Q: The target is the Divergent AAA domain protein from Actinomyces, possibly just one domain of it: MIVDEQDLLEALARLELEGGDCLDLEAKTFSEYSRDALGQTLSAFANLPSGGTILLGVNPVAVVGIQDPREQIQALVSQARQGFSTEILVDVRSIELEGRTVVVANVQEVPTNAKPCRWKENGASYLRQYDGDYRMSFQEEQ

The starting design is an 89-residue minibinder: GPARKRTYLRILKVIKRILKRELKELKKSGGDNGAAIEILEKIIKVLEIAIEIIEKSSGSDAHKIARYVFAVVYRSLKELKELEDDDDQ

The predicted pose of the binder on its target:
Amino acid sequence: MIVDEQDLLEALARLELEGGDCLDLEAKTFSEYSRDALGQTLSAFANLPSGGTILLGVNPVAVVGIQDPREQIQALVSQARQGFSTEILVDVRSIELEGRTVVVANVQEVPTNAKPCRWKENGASYLRQYDGDYRMSFQEEQ
Amino acid sequence: GPARKRTYLRILKVIKRILKRELKELKKSGGDNGAAIEILEKIIKVLEIAIEIIEKSSGSDAHKIARYVFAVVYRSLKELKELEDDDDQ
């Protein structure tokens, strides 16, 4: 769980050490922020043991920041609350690093009896792997 | 710019701290870890030199140097993991 500047710096270091492929950590820039990409990752982390963390405004270790963190936080929280078969609990924060704002969303795993957590928009659920989020097949959902 | 250079330096220093901690654990384990210890010691030395060079460089040069160093460190750690896997033959 990432809650302060030191936690954020350690997460950025992990991304570099692992070549950008972390099981419980996902970095996204806001020049290409997509509601679809966020929905996939929210489902995947909700299905992942111990959940995961999304960093918004990072590419991968370059802190590019976001211009309207409040709007992005509201959109992320609204999607997590309403967009899935089970409400996804998120802890969302703004962390300042070198004069730029990074939005950090710590995504809680849903209860086992609520898995797979489905994204309502497309009916799909996602599985987190080391190198990304993958749509579950009907067999994987069973 | 200067803020980006400072961020790269802080990240490199965190990486160095993480690897020093891993080195300490390897030395403490008491196993036959000599090759892994030597590789980690070399990586940490590269990080120390890179940090010194980046501190003296411009912001745009710091960006280029830091990205190169990240790639070298990542590759070196990947090769270390592959050597450990070969020992399981």
């Amino acid at each position: 769980m990432i809650v302060d500047e030191q936690d954020l710096l350690e997460a950025l270091a992990r991304l570099e050490l692992e070549g950008g492929d972390c099981l419980d950590l996902e970095a996204k820039t806001f020049s290409e922020y997509s509601r679809d990409a966020l929905g996939q990752t929210l489902s995947a982390f909700a299905n992942l043991p111990s959940g995961g963390t999304i960093l918004l405004g990072v590419n991968p270790v370059a802190v590019v920041g976001i211009q309207d963190p409040r709007e992005q936080i509201q959109a992320l929280v609204s999607q997590a609350r309403q967009g899935f078969s089970t409400e996804i609990l998120v802890d969302v924060r703004s962390i300042e690093l070198e004069g730029r704002t990074v939005v950090v969303a710590n995504v809680q795993e849903v209860p086992t009896n609520a898995k797979p957590c489905r994204w309502k928009e497309n009916g799909a659920s996602y599985l987190r792997q080391y190198d990304g989020d993958y749509r579950m097949s009907f067999q994987e959902e069973q | 710019g200067p803020a980006r250079k400072r961020t790269y330096l802080r990240i490199l220093k965190v990486i160095k701290r993480i690897l020093k901690r891993e080195l300490k654990e390897l030395k403490k384990s008491g196993g036959d870890n000599g090759a892994a210890i030597e590789i980690l010691e070399k990586i940490i030395k590269v990080l120390e030199i890179a940090i010194e060079i980046i501190e003296k460089s411009s912001g745009s040069d710091a960006h280029k140097i830091a990205r190169y160093v990240f790639a070298v460190v990542y590759r070196s750690l990947k090769e270390l993991k592959e050597l450990e896997d070969d020992d399981d033959q």

A: All structures and binding effects here are model predictions, and experiments might show otherwise.

Q: In the first trial, do the binder substitutions V14→L, R17→F and V73→A weaken binding?

A: Yes, they are predicted to. Leucine at 14 shifts from the target's E10 and A13 to its L9 and E10, while positions 17 and 73 lose light contacts with target Q6 and L17. Any of these could contribute. The starting sequence stays the working design.

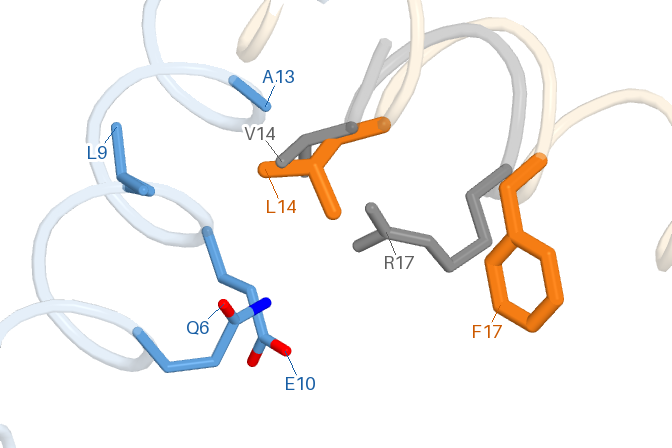
V14→L and R17→F near target Q6, L9, E10 and A13, with old side chains gray, new ones orange and target residues blue. In every panel, a dashed line is a polar contact in that particular model; some don't hold up in repeat predictions, and the text doesn't count them.

Q: Do V14→A and L77→I compromise recognition of the target?

A: Yes, predicted recognition suffers. Valine rests against target E10 and A13, whereas the smaller alanine only grazes L9 and A13. Closer packing of binder I77 against target L17, and of binder R10 against target E5, apparently does not compensate.

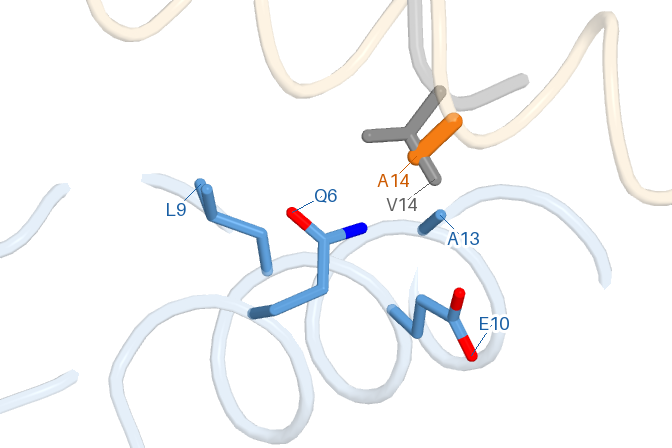
V14→A beside target L9, E10 and A13.

Q: How would R17→A and F70→S change the binder's engagement with the target?

A: Predicted engagement weakens sharply, leaving no reliable placement for the binder. Originally its R17 brushes target Q6 and its F70 lies against target E16. Serine offers far less surface than the aromatic ring, a possible cause.

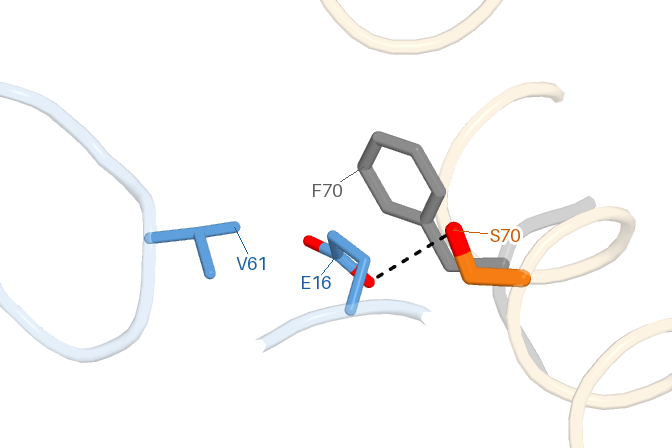
F70→S near target E16 and V61.

Q: Do R10→E and I11→L strengthen or weaken the complex?

A: They weaken the modelled complex greatly, and its arrangement becomes uncertain. Binder R10 forms salt bridges with target E5 and E98 and leans on L9, so glutamate there would probably be repelled. Leucine may also disturb the fit of binder I11 against target L12 and A13.

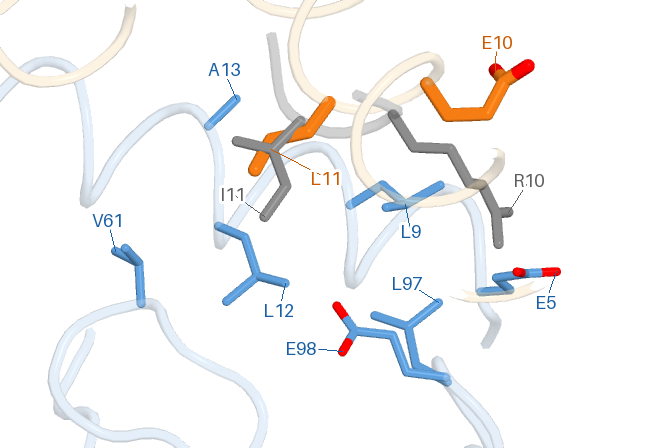
I11→L and R10→E among target E5, L9, L12, A13 and E98.

Q: Could V14→N and Y74→W give the binder a tighter hold?

A: No, the predicted hold is far looser, with no dependable bound structure. Asparagine puts a polar amide where valine meets target E10 and A13, and tryptophan adds bulk where tyrosine meets target E18 and G19. Either could fit poorly.

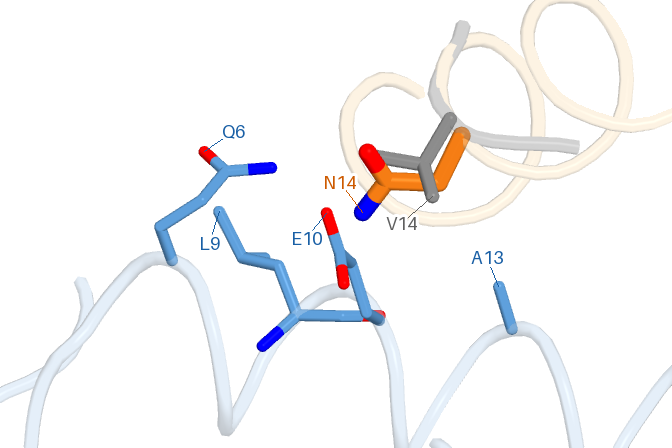
V14→N laid onto the earlier pose, near target E10 and A13.

Q: Should I expect A3→H, R10→Q and Y74→M to leave binding intact, or change it?

A: Expect a large change for the worse, with the new contacts unresolved. Glutamine lacks the charge that pairs binder R10 with target E5 and E98. However, the ring against target E18 and G19 also goes, and histidine enlarges a residue that grazes target E98.

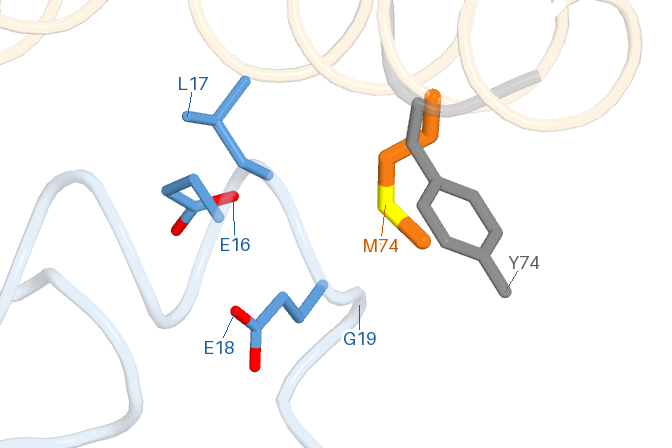
Y74→M laid onto the earlier pose, near target E18 and G19.

Q: Do R10→H and L77→V weaken binding?

A: Yes, severely in the prediction, which settles on no trustworthy complex. Histidine is shorter than arginine and mostly uncharged, so it probably cannot keep the salt bridges to target E5 and E98. Valine also shortens a side chain that only just reaches target L17.

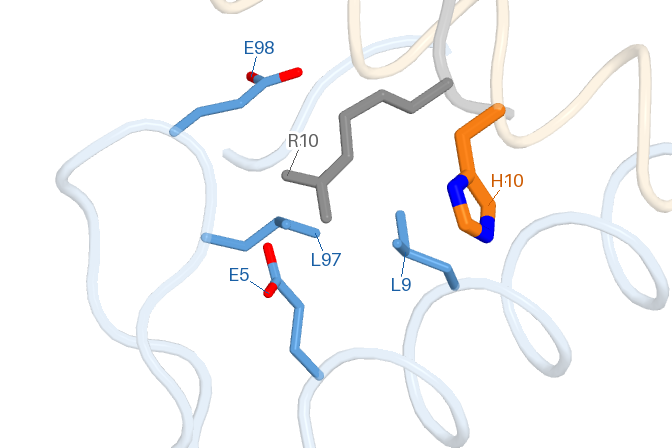
R10→H near target E5, L9 and E98.

Q: Do A3→G and L19→W compromise recognition?

A: Yes, computed recognition drops steeply and the binder's position is unclear. The original residues only skim target E98 and L17, respectively, so contacts explain little. Flexible glycine or bulky tryptophan might unsettle the binder's first helix.

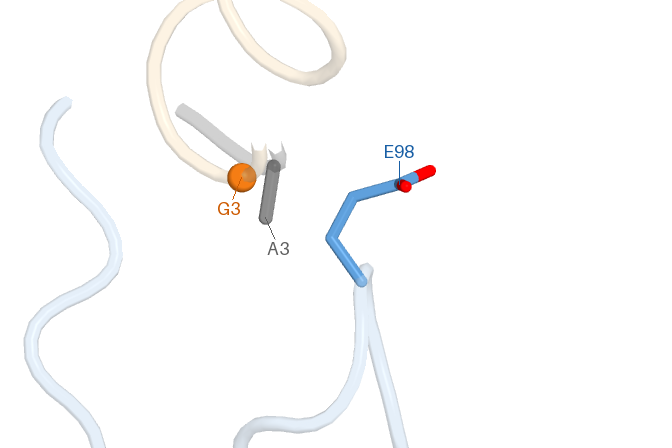
A3→G laid onto the earlier pose, near target E98.

Q: How would G1→D and E48→D change engagement?

A: They strengthen predicted engagement. Binder G1 has no stable contact, but aspartate there forms a salt bridge with target R100. That is the likelier cause, since position 48 makes no lasting contact either way. Both substitutions enter the working design.

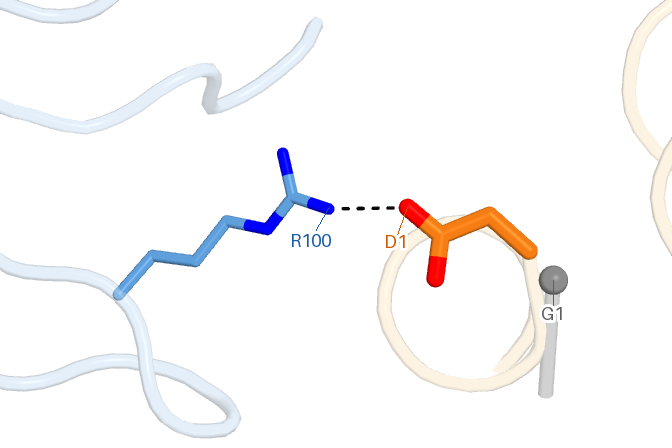
G1→D beside target R100.

Q: Do Y8→Q and V14→A strengthen or weaken the complex?

A: They weaken it in the model. Glutamine loses the tyrosine's faint contact with target A62, and alanine again turns valine's packing into glancing contacts, here with target L9, E10 and A13. The thinner interface may explain the decline.

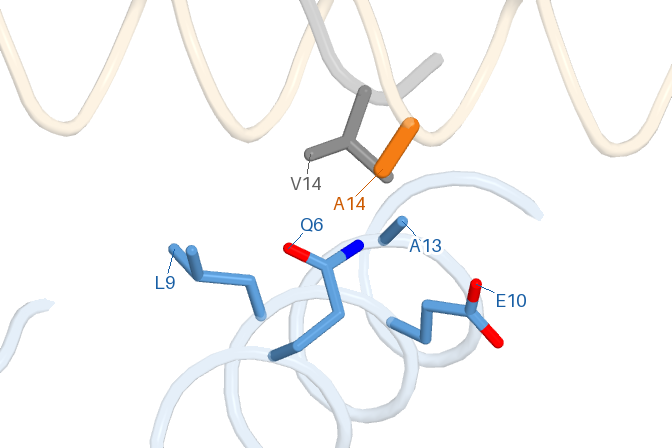
V14→A facing target L9, E10 and A13.

Q: Could A3→V and T7→K tighten the hold?

A: No, a much looser hold is predicted, without a clear docking position. Binder A3 lightly touches target E98 and R100, and binder T7 skims target V63, L97 and E98. Lysine may suit that partly hydrophobic patch badly, though valine at 3 could also interfere.

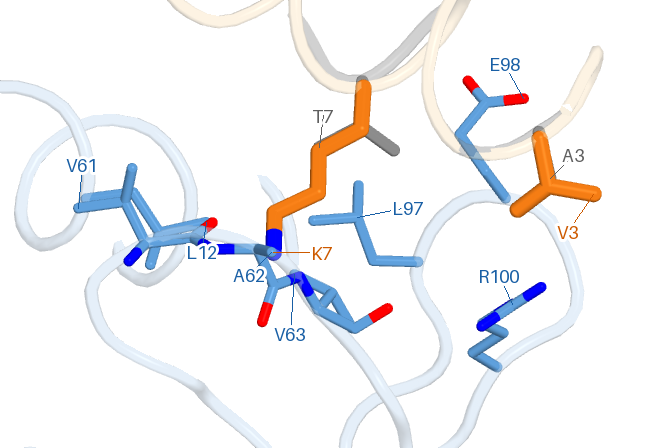
T7→K and A3→V laid onto the earlier pose, near target V63, L97, E98 and R100.

Q: Should I expect R6→K, I18→F and F70→R to leave binding intact?

A: No, expect it to worsen. Lysine keeps the salt bridge to target E98, while phenylalanine at 18 leaves target L17 for E10 and A13. Arginine at 70 still meets target E16 and adds a hydrogen bond to the backbone of G19. Binder Y8 and I15 also gain contacts with target E16, so the contacts do not readily explain the decline.

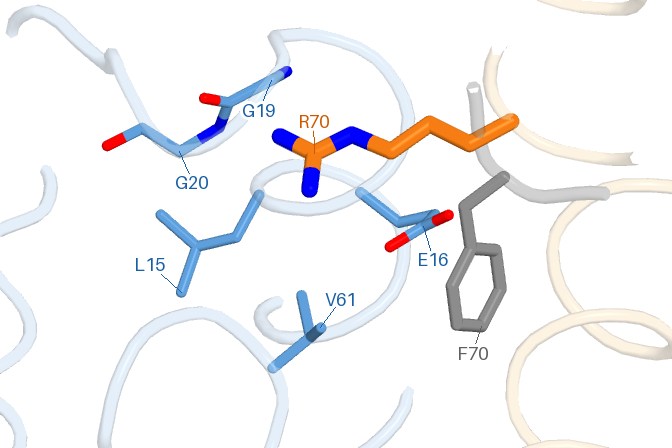
F70→R near target E16 and G19.

Q: Do R10→K and L77→M weaken binding?

A: No, they strengthen predicted binding. Lysine keeps the salt bridges to target E5 and E98 and the contact with L9, and also nestles against E98. Unlike glutamate, glutamine or histidine, it preserves a long, positive side chain. Methionine, like leucine, lies against target L17. Either could account for the gain, and both join the working design.

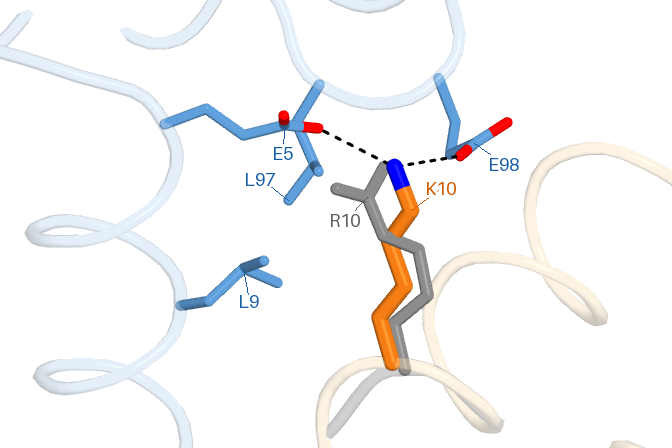
R10→K near target E5, L9 and E98.

Q: Do R6→D and I11→F compromise recognition?

A: Yes, predicted recognition deteriorates badly, and no credible arrangement emerges. Aspartate replaces a salt bridge to target E98 with likely repulsion, while phenylalanine may crowd target L12 and A13, where isoleucine fits.

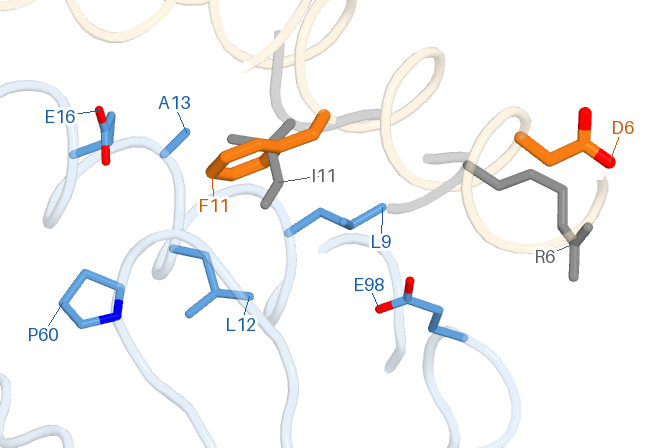
I11→F and R6→D near target L12, A13 and E98.

Q: How would T7→I, Y74→H and D86→E change engagement?

A: Modelled engagement strengthens. Threonine at 7 by now rests against target L97, and isoleucine extends that packing to V63 and E98, plausibly because its hydrocarbon surface suits the patch. Histidine keeps tyrosine's contacts with target E18 and G19, and position 86 has no steady partner. None is tested alone, and all are carried forward.

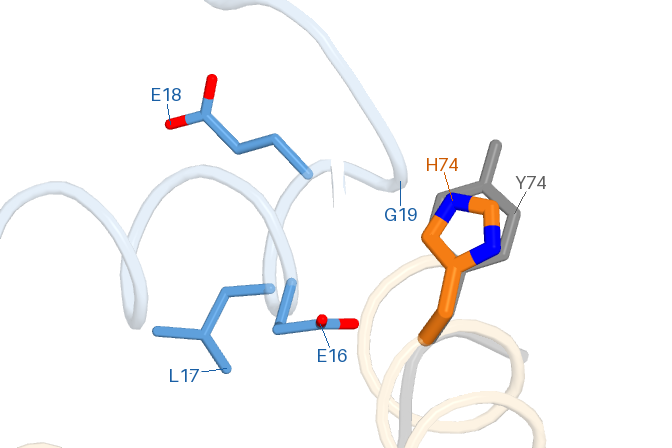
Y74→H beside target E18 and G19.

Q: Do D48→E and D85→A strengthen or weaken the complex?

A: Neither, by prediction, so the working design stands. Both positions lack stable target contacts before and after. Restoring glutamate at 48 without an evident cost supports binder D1 as the source of that earlier gain.

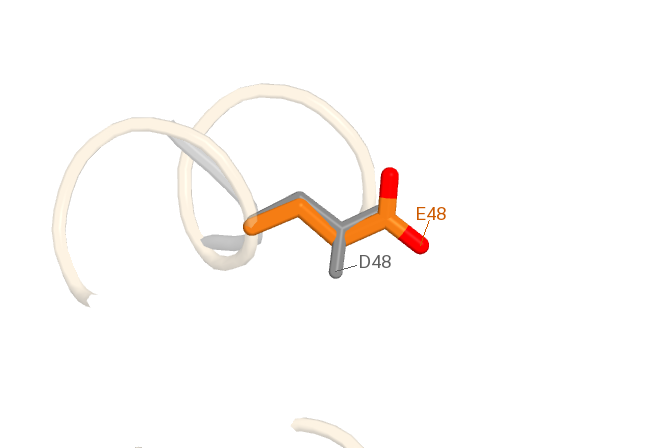
D48→E, with no target residue close enough to draw.

Q: Could V14→A and K64→V give a tighter hold?

A: No, the predicted hold stays similar, and neither is kept. Alanine retains target L9 but gives up E10 and A13, and binder I11 also loses target A13. A new salt bridge from binder R21 to target E10 may offset this, suggesting that alanine's cost depends on its surroundings. Position 64 stays out of steady contact.

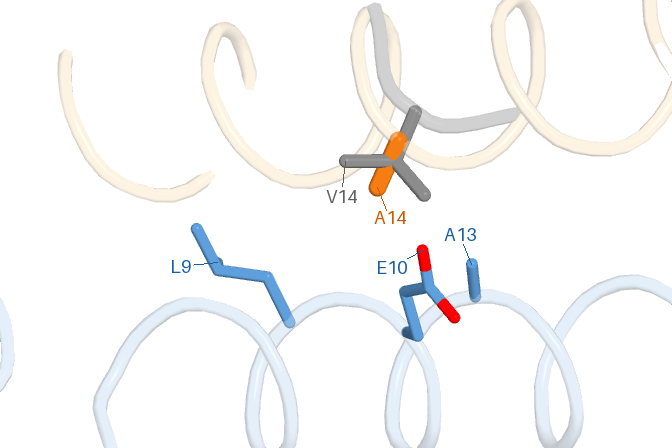
V14→A near target L9, E10 and A13.

Q: Should I expect I15→M and M77→I to leave binding intact, or change it?

A: Expect it to stay intact. Methionine at 15 covers target A13, E16 and L17 as isoleucine does, and position 77 still meets target L17, although binder I18 loses that contact. These positions seem to tolerate similar hydrophobic residues. The working design is unchanged.

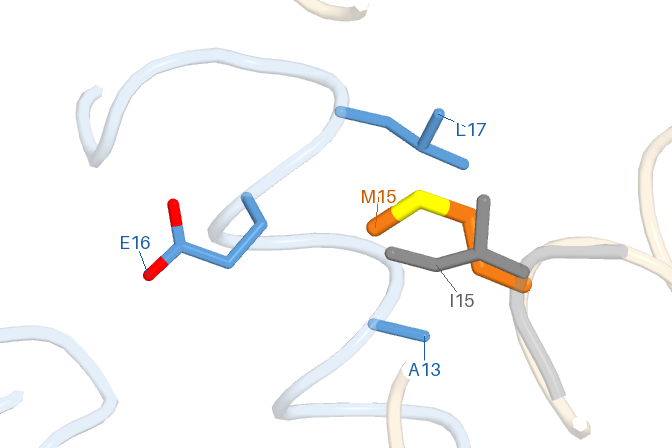
I15→M against target A13, E16 and L17.

Q: Which design is best overall?

A: The working design carrying G1→D, T7→I, R10→K, E48→D, Y74→H, L77→M and D86→E. It is predicted to bind far better than the start, with a confidently modelled interface.

Its sequence is: DPARKRIYLKILKVIKRILKRELKELKKSGGDNGAAIEILEKIIKVLDIAIEIIEKSSGSDAHKIARYVFAVVHRSMKELKELEDEDDQ

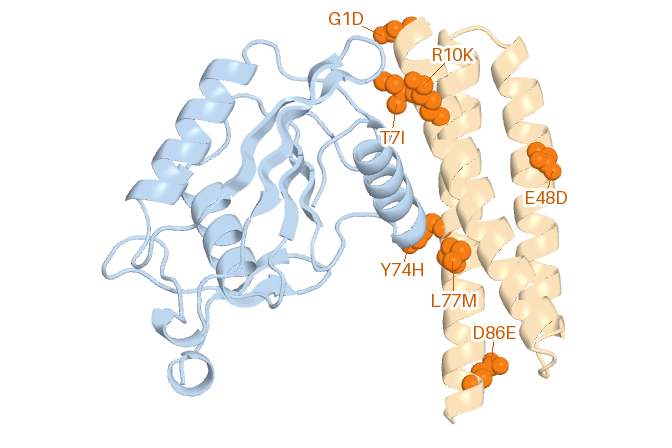
The final complex, with the target pale blue, the binder pale orange and side chains that differ from the start as orange spheres.

Q: What does this target want from a binder?

A: The predictions favor a hydrophobic helix face bordered by complementary charges. Binder positions 6 and 10 suit long, positive side chains, with R6 pairing with target E98 and K10 with target E5 and E98. Binder D1 pairs with target R100, and binder R17 with target E10.

On that face, medium-sized hydrophobic residues are favored: I7 against target V63 and L97, I11 against L12 and A13, V14 against L9, E10 and A13, and I15 and I18 against L17. The binder's third helix adds F70 against target E16, histidine or tyrosine at 74 against target E18 and G19, and M77 against target L17.

The predictions argue against negative charge at binder positions 6 or 10, neutral residues at 10, lysine at 7, asparagine at 14, and giving up I11 or F70. Those warnings come from combined substitutions, so each is an inference. Extra contacts alone do not guarantee better predicted binding.